# Mutations in a minibinder against L-fucose mutarotase

Our target is L-fucose mutarotase: MITYRLLHPEILAGLAAAGHGAQVLIADALYPHSTGVPAPAARVHLNLRPGLVAARDVLEVVADTVHIEAAVYMADADGGESEPVREYRGLLGSHRHGGDQEVAWSGLERTDFYAACRRPDVCMLVATGETRPYANLLLRIGVP

Our starting binder is: SEREYQRAKAHIRRVLRRYFRRQVAEIRAEGGSEGEIRRVAREVEELLAESLAALRRIAEARNQ

Predicted structure:
């Protein structure tokens, strides 16, 4: 069974409907899923139990489906990249092939990250079981 | 808009067509049967229907 390809109908439809410049949040288990994105945003809950579904698995299938133009991470308490964010950066680097434009990375502290995720162009939240702190990732969908 | 909706439908079809071709290639590389290929085709058709239904719900929500 191929587990890294996107088969989820609601995520596929949400990514297809997103269009250029729309944003998608991959949220860890601690994120306030009900209030942390705009009311019209689709909410897809994959948080079955602690650790499942992992945020990196969601990122992998999203990156296989659409071009990611930018990624905003939630900075840790020291203002840096958490362990899961370092995994995401490595995954996006190794997952992409060819001459695609490089993903633009930036970090925001918790309060600013919450504000960014409430912007009107955030169209979908995918809630994961990722339990490591500071594991949220906000993606901007680009044109291939 | 209708143009955006049609573009989204086309994107879903491309993703699922790519998935189908990959599955068929793997089945054939491993000596699999035409029956296995037909099973995958039915699964892809079901995924397409579910994905288009989800897209319709998103489009309807945006028109309200």
């Amino acid at each position: 069974m191929i587990t890294y390809r996107l088969l989820h109908p609601e995520i596929l439809a949400g990514l297809a409907a997103a269009g250029h410049g729309a944003q998608v949040l991959i949220a860890d288990a601690l994120y306030p899923h009900s209030t942390g994105v705009p009311a019209p945003a689709a909410r897809v809950h994959l948080n079955l139990r602690p650790g499942l579904v992992a945020a990196r698995d969601v990122l992998e299938v999203v990156a296989d489906t659409v071009h990611i133009e930018a990624a905003v991470y939630m900075a840790d308490a020291d203002g840096g990249e958490s362990e899961p964010v370092r995994e995401y950066r490595g995954l996006l680097g190794s997952h992409r092939h060819g001459g695609d434009q490089e993903v633009a990375w930036s970090g925001l502290e918790r309060t600013d990250f919450y504000a960014a995720c409430r912007r009107p162009d955030v169209c979908m939240l995918v809630a994961t079981g990722e339990t490591r702190p500071y594991a949220n990732l906000l993606l901007r969908i680009g044109v291939p | 808009s209708e143009r955006e909706y049609q573009r989204a439908k086309a994107h879903i079809r491309r993703v699922l067509r790519r998935y189908f071709r990959r599955q068929v290639a793997e089945i054939r590389a491993e000596g699999g049967s035409e029956g296995e290929i037909r099973r995958v085709a039915r699964e892809v058709e079901e995924l397409l229907a579910e994905s288009l239904a989800a897209l319709r719900r998103i489009a309807e929500a945006r028109n309200q």

Every structure and binding outcome here is a computational prediction, and none is measured in an assay.

## Trial 1: L16V + E50H

We begin with the binder's Leu16, on helix 1 against target Leu12, and Glu50, on helix 2 against target Pro9. When introduced into this binder, L16V + E50H has essentially no effect on predicted binding. The shorter valine only grazes Leu12, while histidine still rests on Pro9. The starting design remains the parent, meaning our best design so far.

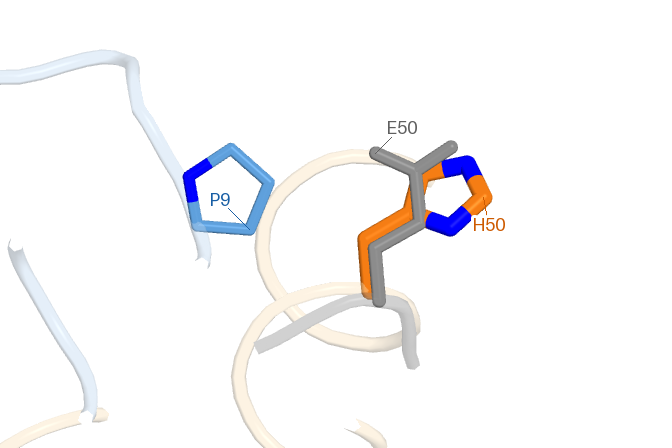
E50H beside target Pro9, with the old side chain gray, the new one orange and the target blue. Dashes in these pictures mark polar contacts in a single prediction; the description keeps to bonds found in a majority of the models.

## Trial 2: E50D

Now binder Glu50, lying against target Pro9, is shortened but keeps its charge. Were the binder to take on E50D, the expected result would be no real change in binding. Aspartate also reaches Pro9, so this contact seems to accept several side chains. We keep the parent.

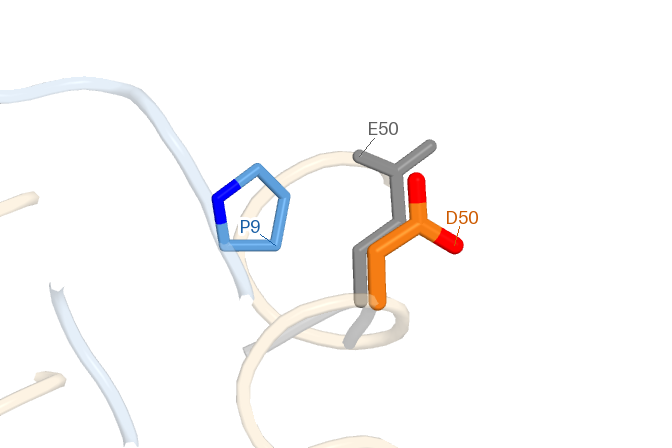
E50D beside target Pro9.

## Trial 3: A54M

On helix 2, binder Ala54 sits against target Glu10. Here is the call for A54M: predicted binding is down. The variant cannot be placed reliably on the target, so we have no new contacts to read. Perhaps the helix lies too close here to fit methionine.

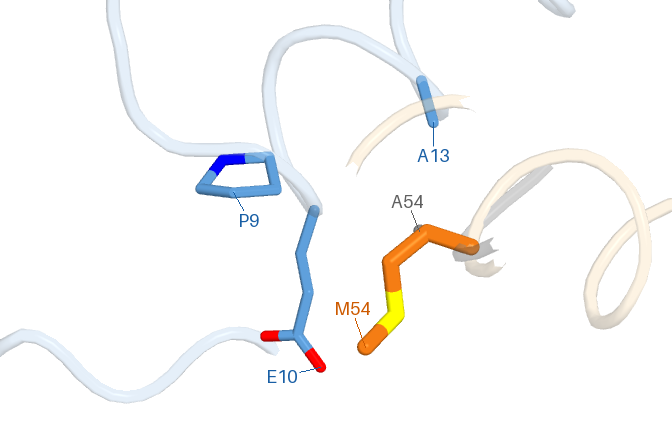
A54M with target Pro9, Glu10 and Ala13.

## Trial 4: A8M + E26L

On helix 1, binder Ala8 touches target Ala16, while binder Glu26 has no consistent partner. Adding A8M + E26L to the binder should, by prediction, make binding weaker. No dependable arrangement emerges. Methionine may crowd Ala16, but we cannot separate that from the loss of the glutamate.

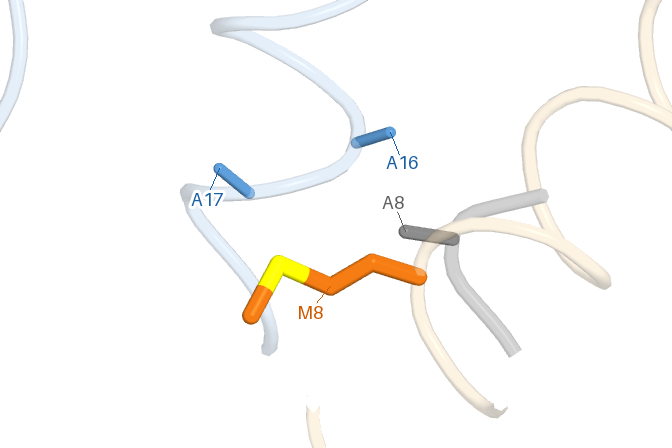
A8M with target Ala16 and Ala17.

## Trial 5: S51R

Binder Ser51, on helix 2, is tucked against target Pro9. Modelled binding with S51R worsens, and the binder's placement becomes uncertain. A long, charged arginine probably needs more room and more water than this spot offers.

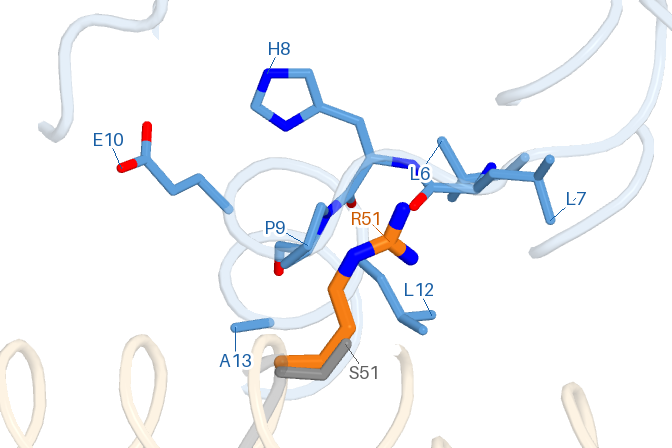
S51R laid onto the parent's pose, with target Leu6, Leu7, His8, Pro9, Glu10, Leu12 and Ala13.

## Trial 6: S51T + A54G

Binder Ser51 and Ala54 meet target Pro9 and Glu10, respectively. Introduced together, S51T + A54G is predicted to impair binding. The complex has no trustworthy geometry. Threonine's branch could fit poorly, or glycine could loosen the helix; the pair does not tell us which.

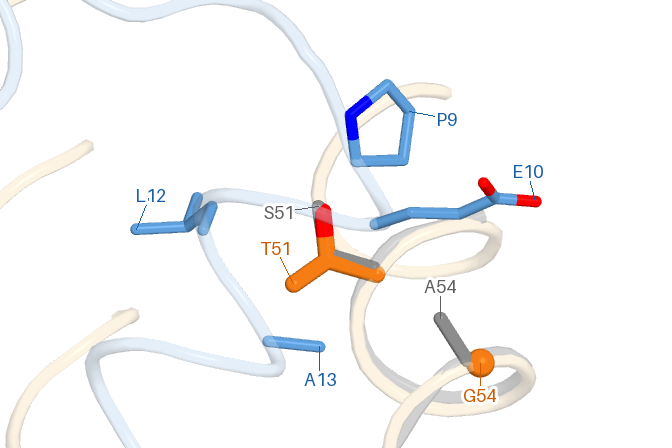
S51T + A54G laid onto the parent's pose, with target Pro9, Glu10, Leu12 and Ala13.

## Trial 7: A8L + R62V

Binder Ala8 rests on target Ala16, and binder Arg62, near the end of helix 2, hydrogen-bonds to the backbone of target Ala17. Were the binder to take on A8L + R62V, the computed result would be weaker binding. We get no reliable placement. Valine's side chain cannot make that hydrogen bond, and leucine may be too bulky, so either could be responsible.

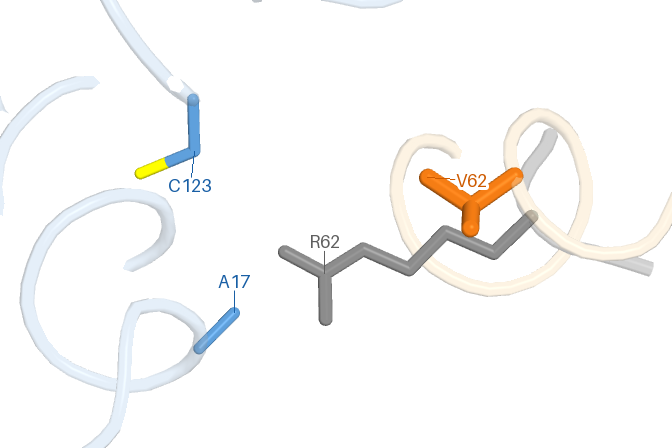
R62V laid onto the parent's pose, with target Ala17 and Cys123.

## Trial 8: I12Q + S51F

Binder Ile12, on helix 1, nestles among target Leu12, Ala13 and Ala16, while binder Ser51 meets target Pro9. The call for I12Q + S51F is that predicted binding is down. How the variant sits is unclear. A polar amide on a greasy patch and a large ring in a small space are both plausible causes.

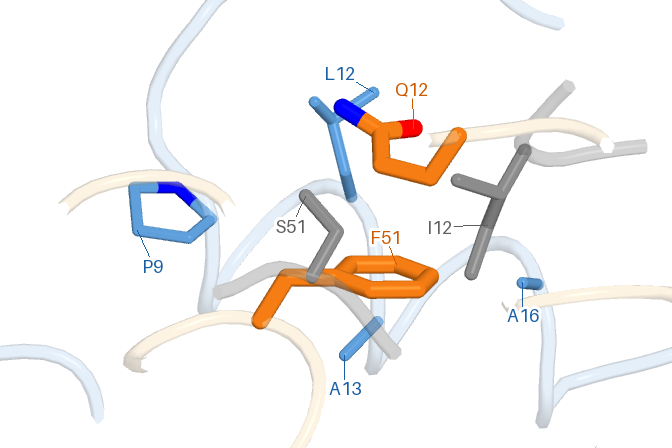
I12Q + S51F with target Pro9, Leu12, Ala13 and Ala16.

## Trial 9: E26Y

Binder Glu26 makes no lasting contact with the target in this parent. Adding E26Y is expected to make binding weaker. The variant has no convincing bound position, and the parent's contacts do not explain why.

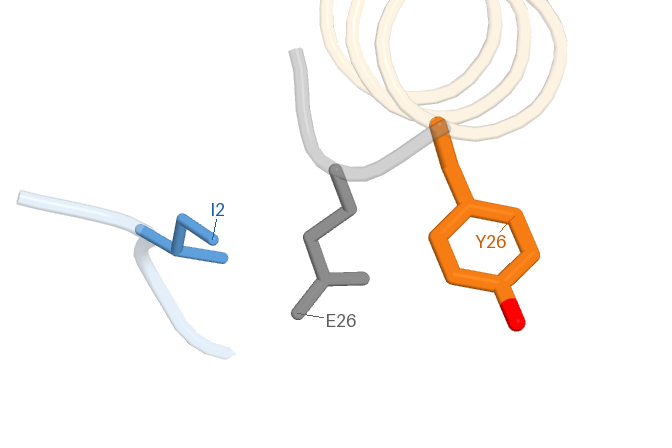
E26Y with target Ile2.

## Trial 10: A8V

Here binder Ala8, against target Ala16, changes alone. Predicted binding with A8V worsens, leaving the fit unresolved. Methionine and leucine came with other mutations, but valine isolates this position, and all three results are consistent with a gap that suits a small side chain.

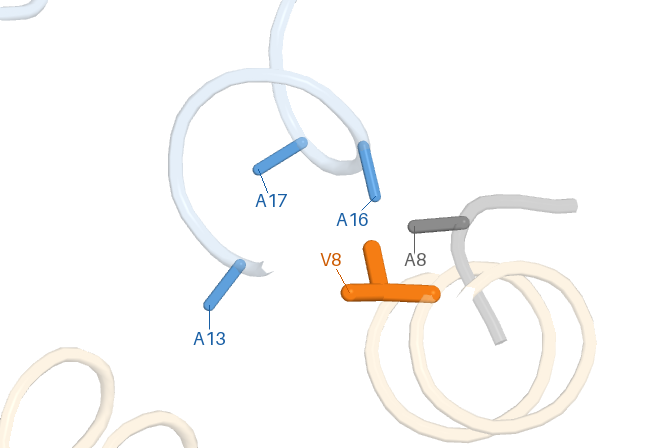
A8V with target Ala13, Ala16 and Ala17.

## Trial 11: I12R

We return to binder Ile12 and its target neighbours Leu12, Ala13 and Ala16. When introduced into this binder, I12R impairs computed binding, and no credible complex emerges. As with glutamine, the likely trouble is a polar group facing a nonpolar surface.

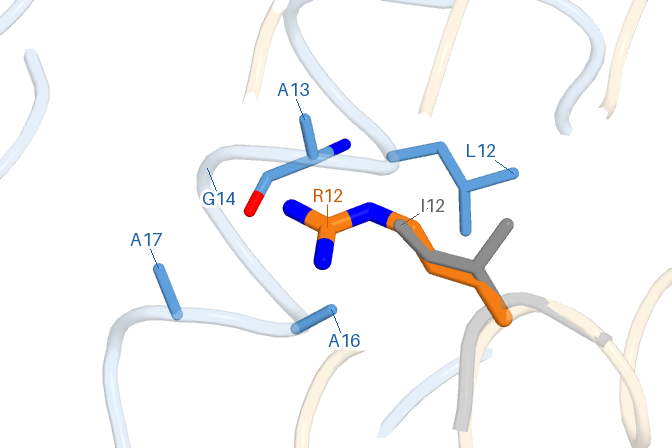
I12R laid onto the parent's pose, with target Leu12, Ala13, Gly14, Ala16 and Ala17.

## Trial 12: R18T + R22L

On helix 1, binder Arg18 and Arg22 both form salt bridges with target Asp64. Arg18 also hydrogen-bonds to its backbone, while Arg22 leans on the like-charged target Arg5. Were the binder to take on R18T + R22L, we would predict about the same binding.

Both new side chains merely brush Arg5, and binder His11 leaves target Ala16. Relief of charge repulsion may offset the lost bridges, or those bridges may be worth little. Our parent is still the starting design.

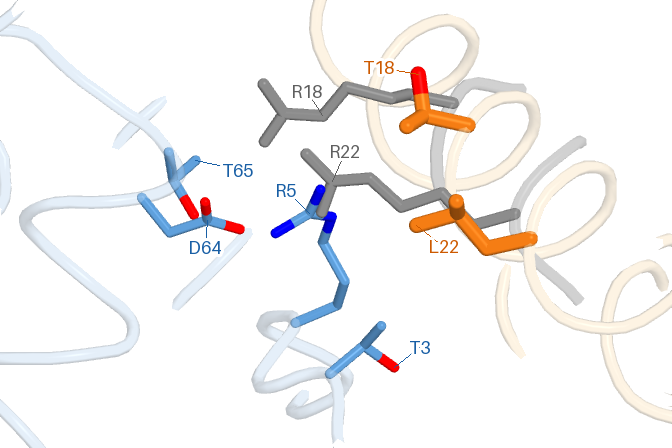
R18T + R22L with target Thr3, Arg5, Asp64 and Thr65.

## Trial 13: S51A + A59F

On helix 2, binder Ser51 touches target Pro9, and binder Ala59 has no regular partner. Here is the call for S51A + A59F: predicted binding is up.

Ala51 stays on Pro9, Phe59 reaches target Ala17, and binder Leu55 now meets target Ala13. Meanwhile, binder Arg18 and Arg22 lose their links to target Asp64. Broader nonpolar packing probably outweighs that loss, though we cannot credit either mutation alone. Both go into the new parent.

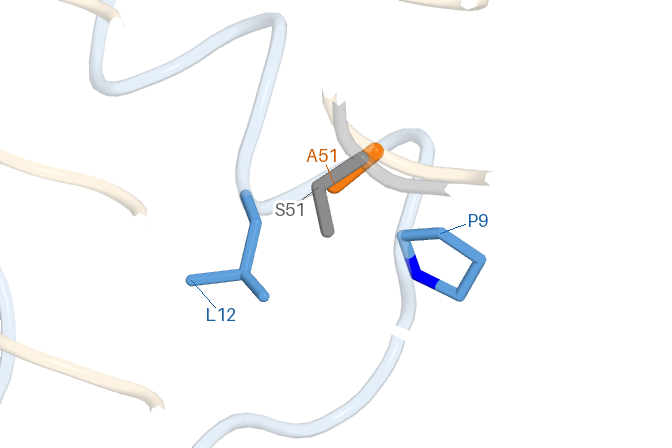
S51A with target Pro9 and Leu12.

## Trial 14: Y19T

In this parent, binder Tyr19 on helix 1 lies against target Leu7. Adding Y19T should make binding far tighter, according to the prediction.

Threonine settles against target Arg5, and binder Val15 shifts from target Leu12 to Thr65. Binder Arg18 regains its hydrogen bond to the backbone of target Asp64, and binder Arg22 its salt bridge there. Removing the bulky ring may let helix 1 seat better. We carry Y19T forward.

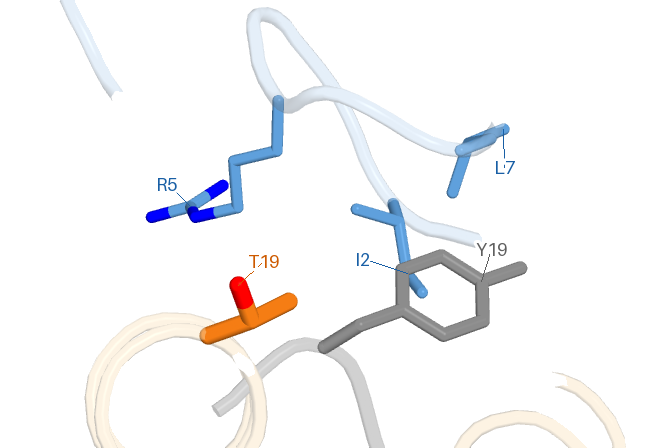
Y19T with target Ile2, Arg5 and Leu7.

## Trial 15: E43R

Next comes a charge reversal at binder Glu43, on helix 2, which has no persistent target contact. Modelled binding with E43R worsens sharply.

Arginine finds no stable partner either. Binder Ile12 and Val15 gain contact with target Leu12, while binder Leu47 loses it and binder Arg18 loses its hydrogen bond to target Asp64. These shifts do not clearly explain so large a drop.

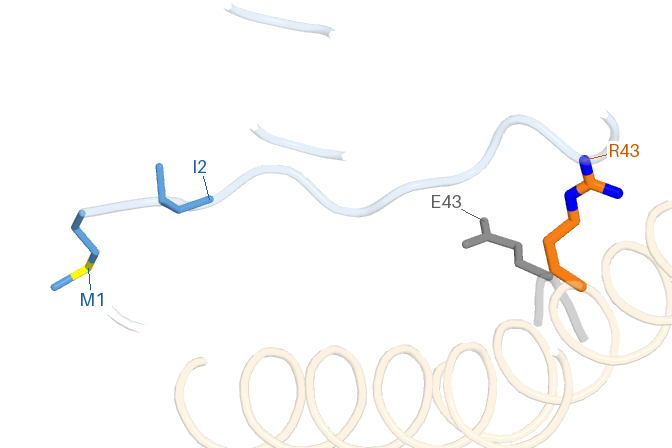
E43R with target Met1 and Ile2.

## Trial 16: L55R

Binder Leu55, on helix 2, covers target Ala13 and Ala17. When introduced into this binder, L55R severely impairs predicted binding. The variant cannot be positioned with any certainty. Those alanine side chains offer nothing to a charge, so burying arginine there is probably costly.

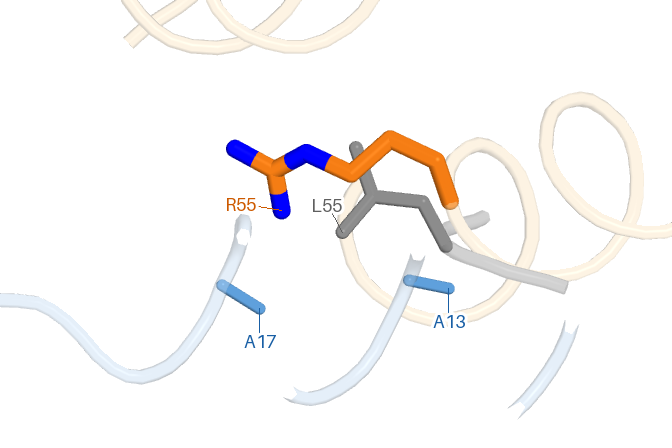
L55R with target Ala13 and Ala17.

## Trial 17: R22W

Binder Arg22 pairs with target Asp64 while pressing against target Arg5. Were the binder to take on R22W, the predicted result would be reduced binding.

Tryptophan rests on target Tyr4 instead. Binder Gln23 and Glu43 hydrogen-bond to the backbones of target Thr3 and Ile2, respectively, and binder Val44 touches Ile2. However, binder Glu26 loses the salt bridge it makes with target Arg5 in the parent. Since leucine was tolerated here alongside R18T, the ring's bulk may matter more than the missing charge.

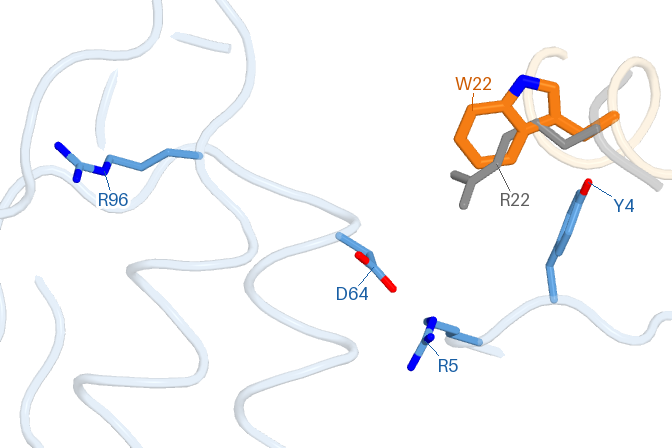
R22W with target Tyr4, Arg5, Asp64 and Arg96.

## Trial 18: H11M

Binder His11, on helix 1, sits against target Ala16. The call for H11M is that computed binding is up.

Methionine spans target Leu15 and Ala16. Binder Ile12 and Val15 gain contact with target Leu12 as binder Leu47 gives it up, but E43R shows those shifts too. The likelier explanation is that a flexible, nonpolar side chain suits this patch better than histidine. We keep H11M.

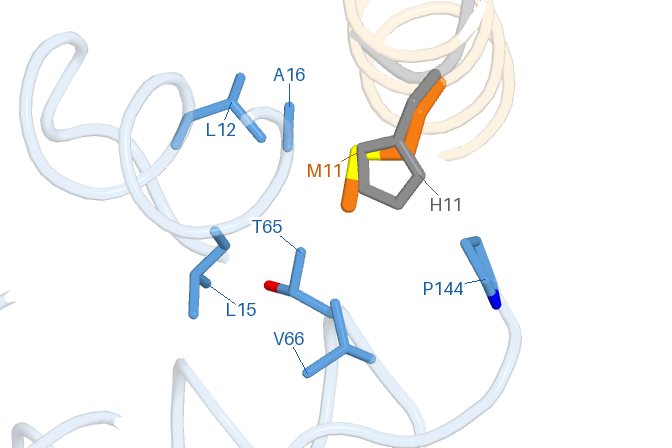
H11M with target Leu12, Leu15, Ala16, Thr65, Val66 and Pro144.

## H11M + Y19T + S51A + A59F

Our best design carries these four mutations. Its interface is modelled with confidence, and it is predicted to bind far better than the start.

Its sequence is: SEREYQRAKAMIRRVLRRTFRRQVAEIRAEGGSEGEIRRVAREVEELLAEALAALRRIFEARNQ

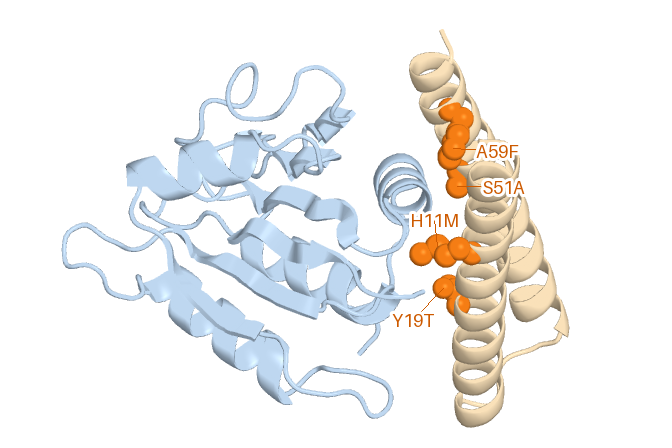
The whole final complex, with the target pale blue, the binder pale orange and side chains that differ from the start as orange spheres.

So what does this target want? The predictions favor nonpolar cover for its helix from Pro9 to Ala17. Binder helix 1 supplies Met11, Ile12, Val15 and Leu16, and helix 2 supplies Leu47, Leu55, Ile58 and Phe59. They favor alanine at binder positions 8, 51 and 54, although Ala51 and Phe59 are only tested together, and threonine over tyrosine at 19.

At the edges, binder Arg18 and Arg22 engage target Asp64, binder Glu26 pairs with target Arg5, and binder Arg62 reaches the backbone of target Ala17. Arg18 and Arg22 appear replaceable as a pair in the starting design, and binder position 50 is forgiving.

The predictions argue against arginine at binder positions 12, 51 and 55, extra bulk at 8 and 54, and tryptophan at 22. They also favor keeping binder Glu26 and Glu43, a reminder that a residue can matter even when it shows no contact with the target.